# Sequential redesign of a minibinder against a YceI-like domain protein

## The surface and the starting design

The binder covered a patch where short helical segments of the target met the edge of a strand and several loops. Greasy side chains lay there beside basic ones, so the surface offered both hydrophobic contact and charge. The target was a lipid/polyisoprenoid-binding YceI-like domain-containing protein from *Psychrosphaera*, and the sequence used may be one domain of it. The binder was an 87-residue minibinder. Structures and binding changes alike were computed with a structure prediction model, not measured.

Target sequence: MTMKLSASLLLPLMFVSASSFADWTLNNDKSNLNFISVKKSAVVEVHHFKTLTGTVEDKSGKTSIEIDLTSPETMIPIRNDRLQSMLFQTDMYPKAIIMAKVDAKKVNQLKSGQSFQDKQTLTLDLHGVKKLFVADIQVTKLAANVINVSSVKPIVLNAADFKLVEGINALRDIAGLPSITTQVPVTFNLVFDAK

Starting binder sequence: SELRRIRREFRRLMRAFRRLIRIDIEEIGKKLMLKLETKFVKRLIRLRRFIKYVYEELKKEGGDSKDIKRLEKMLEKLEDVGIYFVI

In the starting model, the binder's second helix lay against the target's Pro77 and Ile78 through Met33, Leu34, Glu37 and Val41. Farther along that helix, the binder's Arg48 hydrogen-bonded to the backbone of the target's Asp173, Ile174 and Ala175. The binder's C-terminal end ran beside the target's Ser37 to His47 strand region, and its Glu79 and Asp80 formed salt bridges with the target's Lys40. Each candidate below carried one change and was compared with the incumbent, the best design up to that point.

## p.Tyr84Glu

Tyr84, in the binder's third helix, lay against the target's Ile76, and its backbone hydrogen-bonded to the target's Arg79. For complex formation with the target, p.Tyr84Glu was predicted to make almost no difference, and the starting design remained the incumbent. Glu84 kept only slight contact with Ile76 and Arg79. The aromatic ring was probably not essential at this rim position.

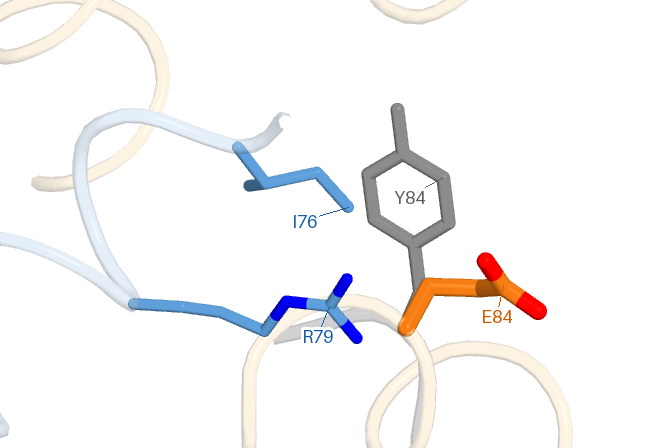
Close-up of p.Tyr84Glu, with the old side chain in gray, the new one in orange and the target's Ile76 and Arg79 in blue. Dashes in these pictures mark polar contacts in a single prediction; the discussion ignores those that don't recur across predictions.

## p.Leu34Ile

Leu34, in the binder's second helix, was in contact with the target's Pro77, Ile78 and Asp81. After p.Leu34Ile, the predicted interface was much less stable, and the change was not kept. The model could no longer place the complex with confidence. Isoleucine is as greasy as leucine but branches differently, so side-chain shape probably mattered here.

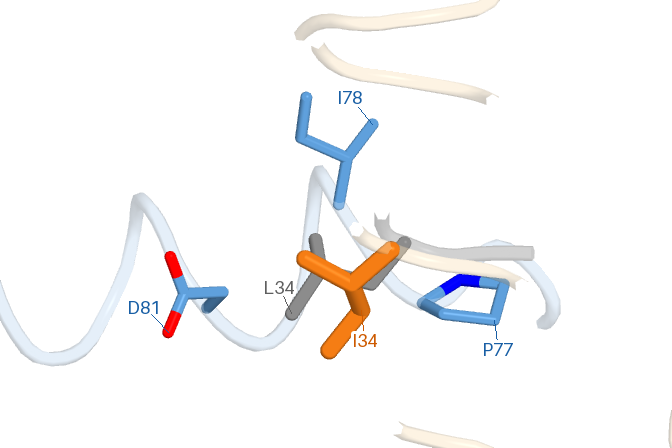
Close-up of p.Leu34Ile beside the target's Pro77, Ile78 and Asp81.

## p.Phe85Gln

Phe85, in the binder's third helix, rested against the target's Ile78. The p.Phe85Gln candidate was predicted to be a far worse binder, and the incumbent stood. No reliable arrangement of the two chains emerged. The likely reason is the loss of a large aromatic side chain beside a hydrophobic one.

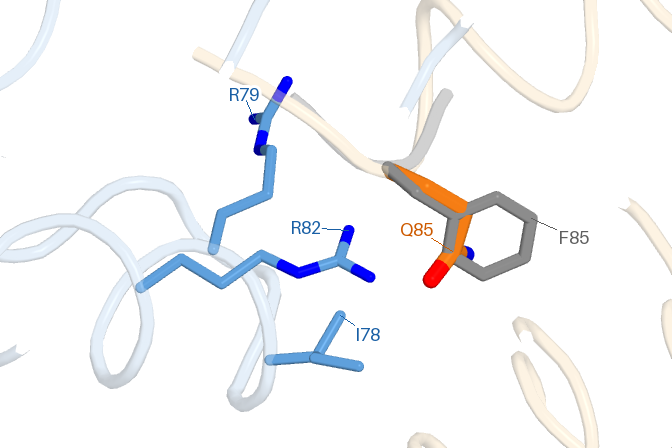
Close-up of p.Phe85Gln near the target's Ile78, Arg79 and Arg82.

## p.Val86Thr

Val86, in the binder's C-terminal loop, touched the target's Leu171 and Ala175, while its backbone hydrogen-bonded to Lys39 and Arg79. The interaction between the target and the p.Val86Thr variant was predicted to benefit clearly, and this candidate became the incumbent. Thr86 kept both backbone bonds, and its side chain added a hydrogen bond to the backbone of the target's Leu171. That extra polar contact, which valine cannot make, plausibly accounts for the gain.

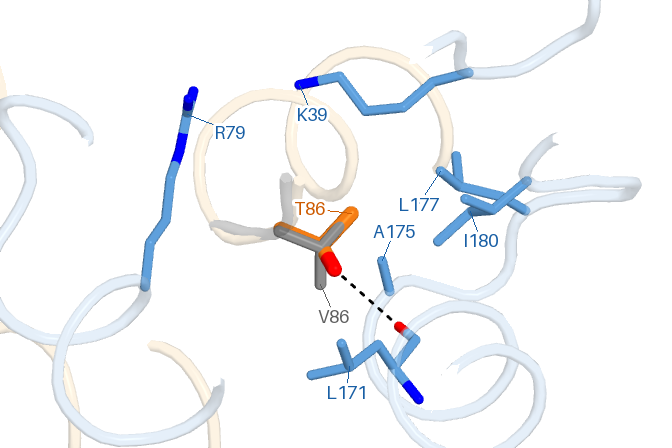
Close-up of p.Val86Thr with the target's Lys39, Arg79, Leu171, Ala175, Leu177 and Ile180.

## p.Tyr84Lys

With Thr86 in place, Tyr84 still lay against the target's Ile76 and bonded through its backbone to Arg79. Introducing p.Tyr84Lys into the binder clearly increased its predicted affinity for the target, and the change was carried forward. Lys84 itself had only slight contact with Ile76 and Arg79. Elsewhere, the binder's Lys30 gained a salt bridge with the target's Glu73, while Arg48 and Thr86 each lost some contacts. The local contacts do not explain the gain.

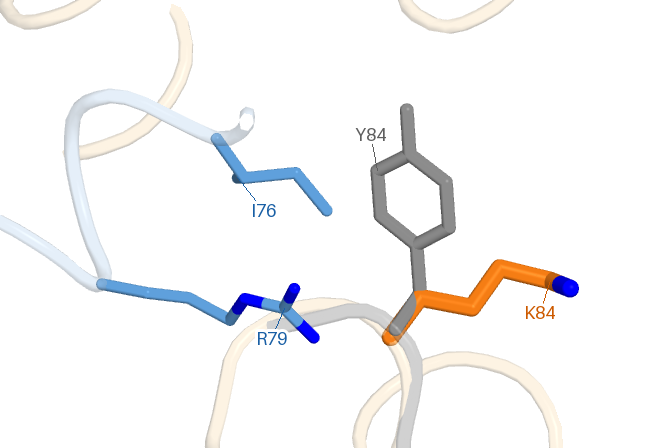
Close-up of p.Tyr84Lys near the target's Ile76 and Arg79.

## p.Phe85Leu

Phe85 still leaned on the target's Ile78. The binder was altered by p.Phe85Leu, and its predicted grip on the target was thereby greatly loosened, so the incumbent was retained. The complex again lost any dependable predicted arrangement. Because leucine is hydrophobic too, greasiness alone was probably not enough, and the aromatic ring's size seems to have counted.

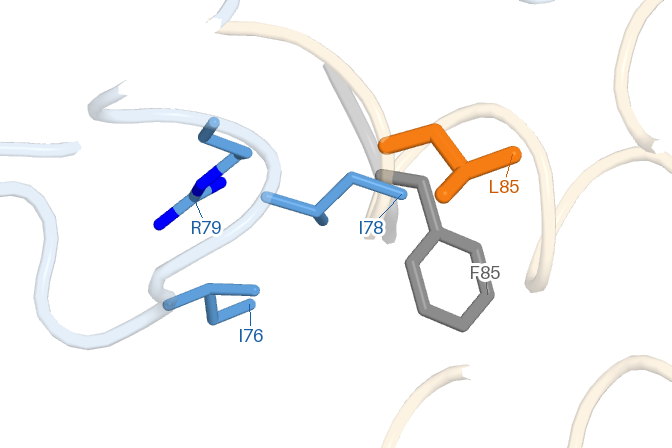
Close-up of p.Phe85Leu with the target's Ile76, Ile78 and Arg79.

## p.Leu34Gln

Leu34 held its contacts with the target's Pro77, Ile78 and Asp81. For complex formation, the predicted consequence of p.Leu34Gln was a large loss, and the change was dropped. The binder could not be positioned with confidence. Glutamine puts a polar group where a hydrophobic side chain had met Pro77 and Ile78, which probably suited the site poorly.

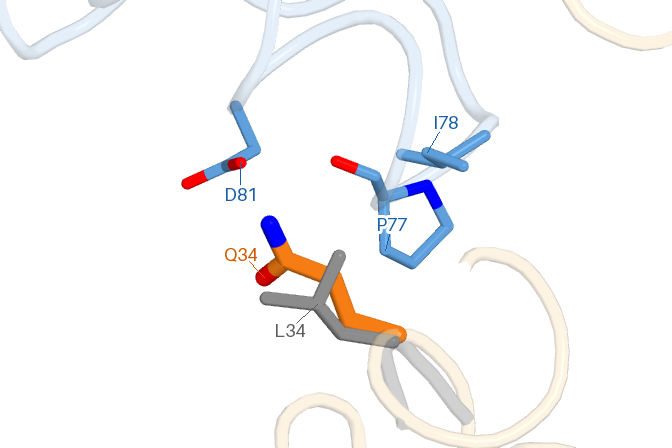
Close-up of p.Leu34Gln, laid onto the earlier design's pose, with the target's Pro77, Ile78 and Asp81.

## p.Lys42Asp

Lys42, in the binder's second helix, made no steady contact with the target. After p.Lys42Asp, the predicted interface was clearly more stable than the incumbent's, and this candidate took its place. Asp42 formed a salt bridge with the target's Arg82. Replacing a positive charge with a negative one near a basic residue is a plausible cause.

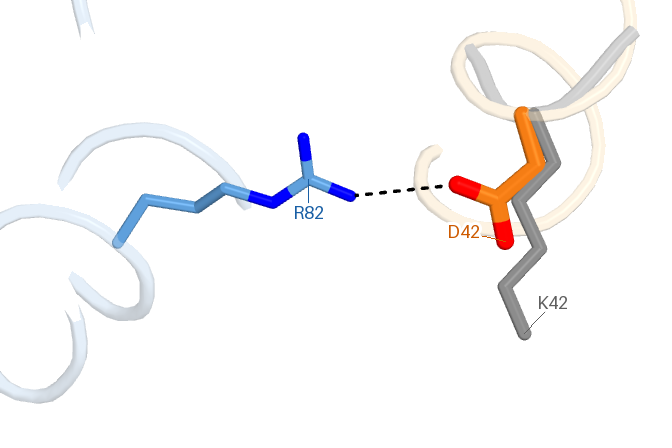
Close-up of p.Lys42Asp and the target's Arg82.

## p.Leu44His

Leu44, also in the binder's second helix, only grazed the target's Ile174. The p.Leu44His candidate was predicted to be a far worse binder, and the incumbent was unchanged. No trustworthy placement of the complex was obtained. So slight a contact hardly explains so large a loss; a polar ring in place of a greasy chain may have disturbed the binder itself.

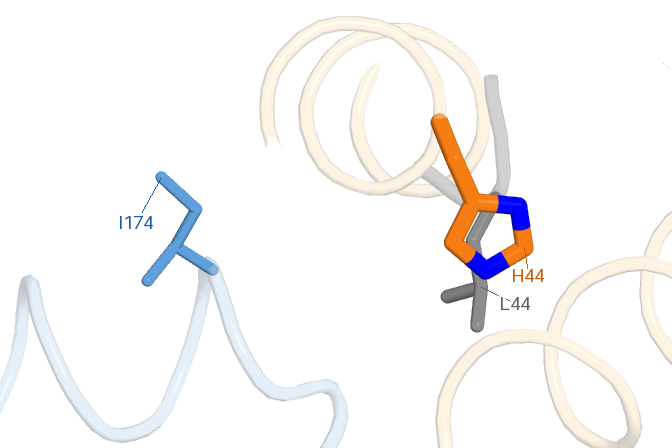
Close-up of p.Leu44His near the target's Ile174.

## p.Phe85Leu with Asp42 in place

The same change at Phe85 was modelled again, now in the incumbent carrying Asp42, where the ring still met the target's Ile78. The interaction between the target and the p.Phe85Leu variant was again predicted to suffer severely, and phenylalanine was kept. Confidence in the complex was lost as before. The new salt bridge evidently did not make up for the smaller, non-aromatic side chain.

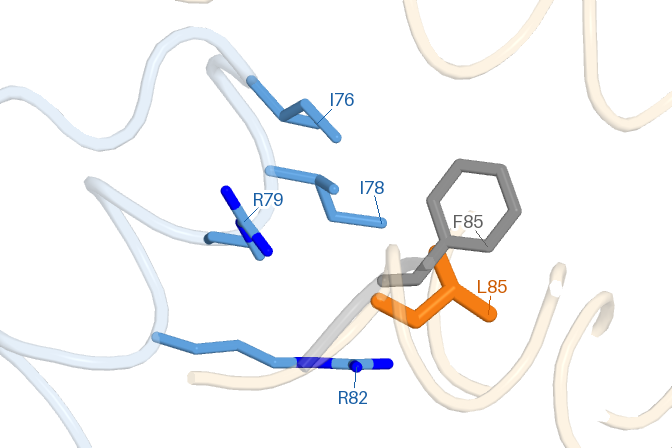
Close-up of p.Phe85Leu in the Asp42 design, with the target's Ile76, Ile78, Arg79 and Arg82.

## p.Leu58Ala

Leu58 of the binder had no steady contact with the target. Introducing p.Leu58Ala left the predicted affinity for the target essentially unchanged, and the incumbent stayed. Ala58 made no steady contact either, which fits a position away from the interface.

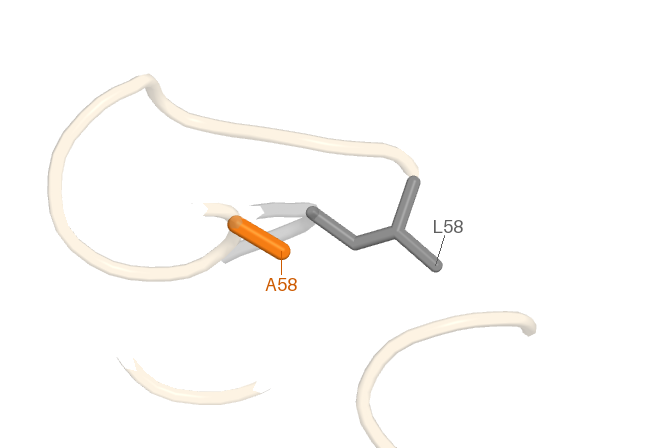
Close-up of p.Leu58Ala, with no target residue near enough to be drawn.

## p.Phe17His

Phe17, in the binder's first helix, likewise stood clear of the target. The binder was altered by p.Phe17His, yet its predicted grip on the target was kept about as it was, and the incumbent was not replaced. His17 also made no steady contact, so the interface had little reason to respond.

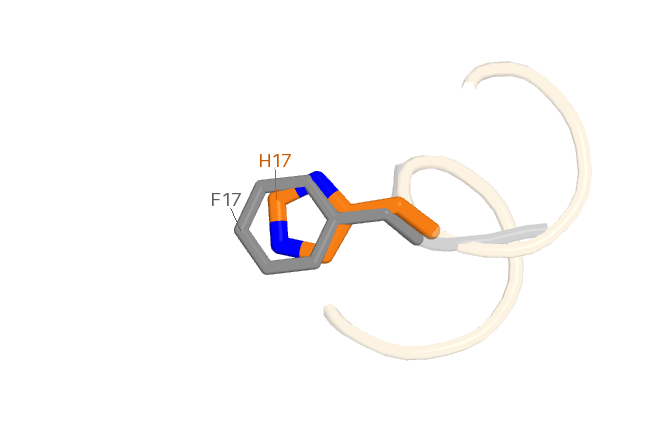
Close-up of p.Phe17His, with no target residue near enough to be drawn.

## p.Ile87Met

Ile87, the binder's last residue, touched the target's Ser37, His47, Arg79, Leu83 and Leu171, and its backbone hydrogen-bonded to Ser37. For complex formation, p.Ile87Met was predicted to bring a large loss, and isoleucine was retained. Met87 kept Leu83 and Leu171 and gained a backbone bond to His47, but its side-chain contacts with Ser37, His47 and Arg79 disappeared. Methionine is also hydrophobic, so its longer, more flexible shape is the likelier problem.

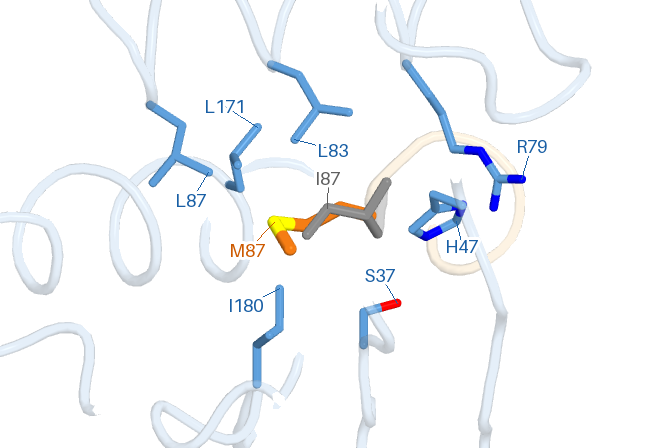
Close-up of p.Ile87Met with the target's Ser37, His47, Arg79, Leu83, Leu87, Leu171 and Ile180.

## p.Val41Met

Val41, in the binder's second helix, sat against the target's Ile78. After p.Val41Met, the interface was predicted to be about as stable as before, and the incumbent stood. Met41 still met Ile78, as one hydrophobic side chain replacing another might. The neighboring salt bridge from Asp42 to the target's Arg82 was absent from this model, although Arg48 regained a bond to the backbone of Ala175.

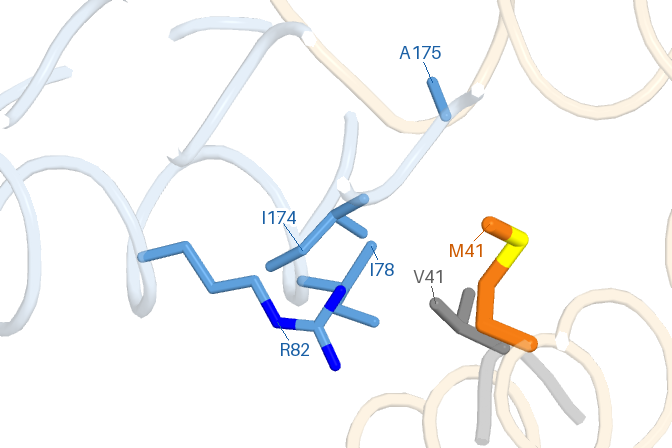
Close-up of p.Val41Met with the target's Ile78, Arg82, Ile174 and Ala175.

## p.Thr86Met

Thr86 hydrogen-bonded through its side chain to the backbone of the target's Leu171 and through its own backbone to Lys39 and Arg79, and it touched Ile174. The p.Thr86Met candidate was predicted to be a far worse binder, and threonine was kept. Met86 retained only the Lys39 bond and moved its side-chain contact to Ala175. Methionine cannot replace the hydroxyl group's hydrogen bond, which probably contributed to the loss.

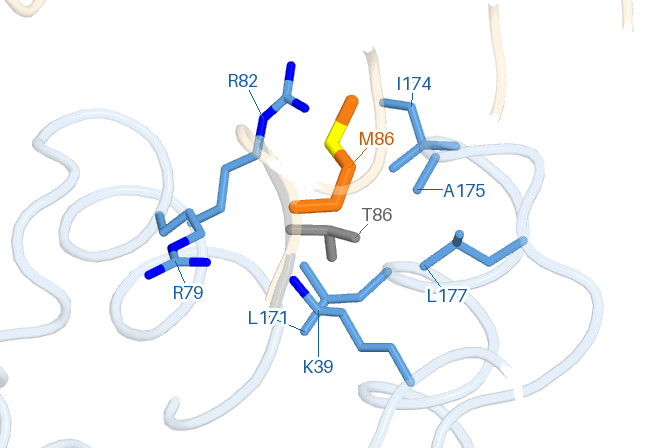
Close-up of p.Thr86Met with the target's Lys39, Arg79, Arg82, Leu171, Ile174, Ala175 and Leu177.

## p.Arg48Asn

Arg48, in the binder's second helix, hydrogen-bonded to the backbone of the target's Asp173 and lay against Ala175 and Gly176. The interaction between the target and the p.Arg48Asn variant was predicted to suffer plainly, and the change was rejected. Asn48 made no steady contact with the target. Its shorter side chain probably could not reach what arginine had held.

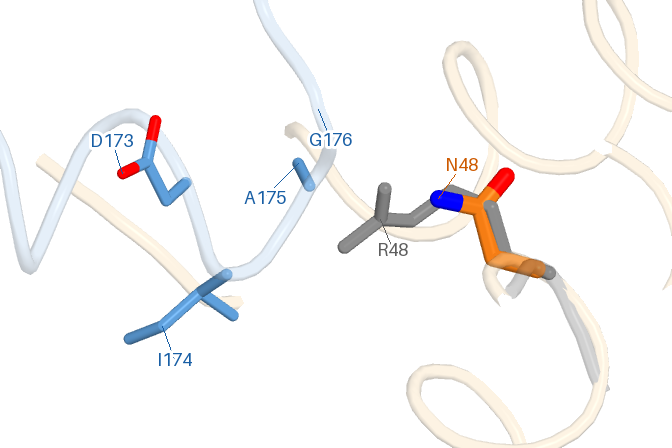
Close-up of p.Arg48Asn with the target's Asp173, Ile174, Ala175 and Gly176.

## The final design

The best design overall carried p.Val86Thr, p.Tyr84Lys and p.Lys42Asp. It was predicted to bind far better than the starting design, with a confidently modelled interface.

Final binder sequence: SELRRIRREFRRLMRAFRRLIRIDIEEIGKKLMLKLETKFVDRLIRLRRFIKYVYEELKKEGGDSKDIKRLEKMLEKLEDVGIKFTI

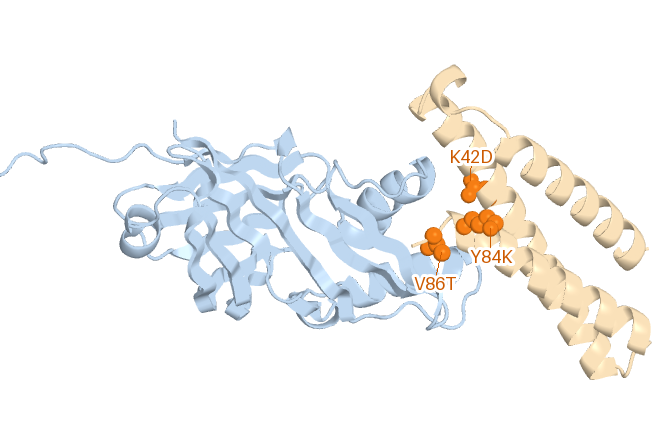
The whole final complex, with the target in pale blue, the binder in pale orange and the side chains that differ from the start as orange spheres.

## What this target wants from a binder

The predictions favor a hydrophobic core against the target's Pro77 and Ile78. Leucine at binder position 34 and phenylalanine at 85 were the demanding positions: neither a differently branched nor a polar side chain served at 34, and neither leucine nor glutamine served at 85. Position 41 was more tolerant, accepting valine or methionine.

At the C-terminal end, the predictions favor a small side chain at position 86 that can hydrogen-bond to the backbone of Leu171, with threonine ahead of both valine and methionine. They also favor isoleucine over methionine at 87. Arginine at 48 suits the backbone around Asp173, and the shorter asparagine is best avoided.

An acidic residue at position 42 appears useful opposite Arg82, although the methionine variant at 41 lost that salt bridge without a clear predicted penalty, so its exact worth is uncertain. Lysine was favored at 84 for reasons the contacts leave open, whereas glutamate there, tried before Thr86 was present, was merely neutral. Finally, histidine at 44 is best avoided despite that position's slight contact with the target, while positions 17 and 58, away from the interface, offered little to gain in the single change tried at each.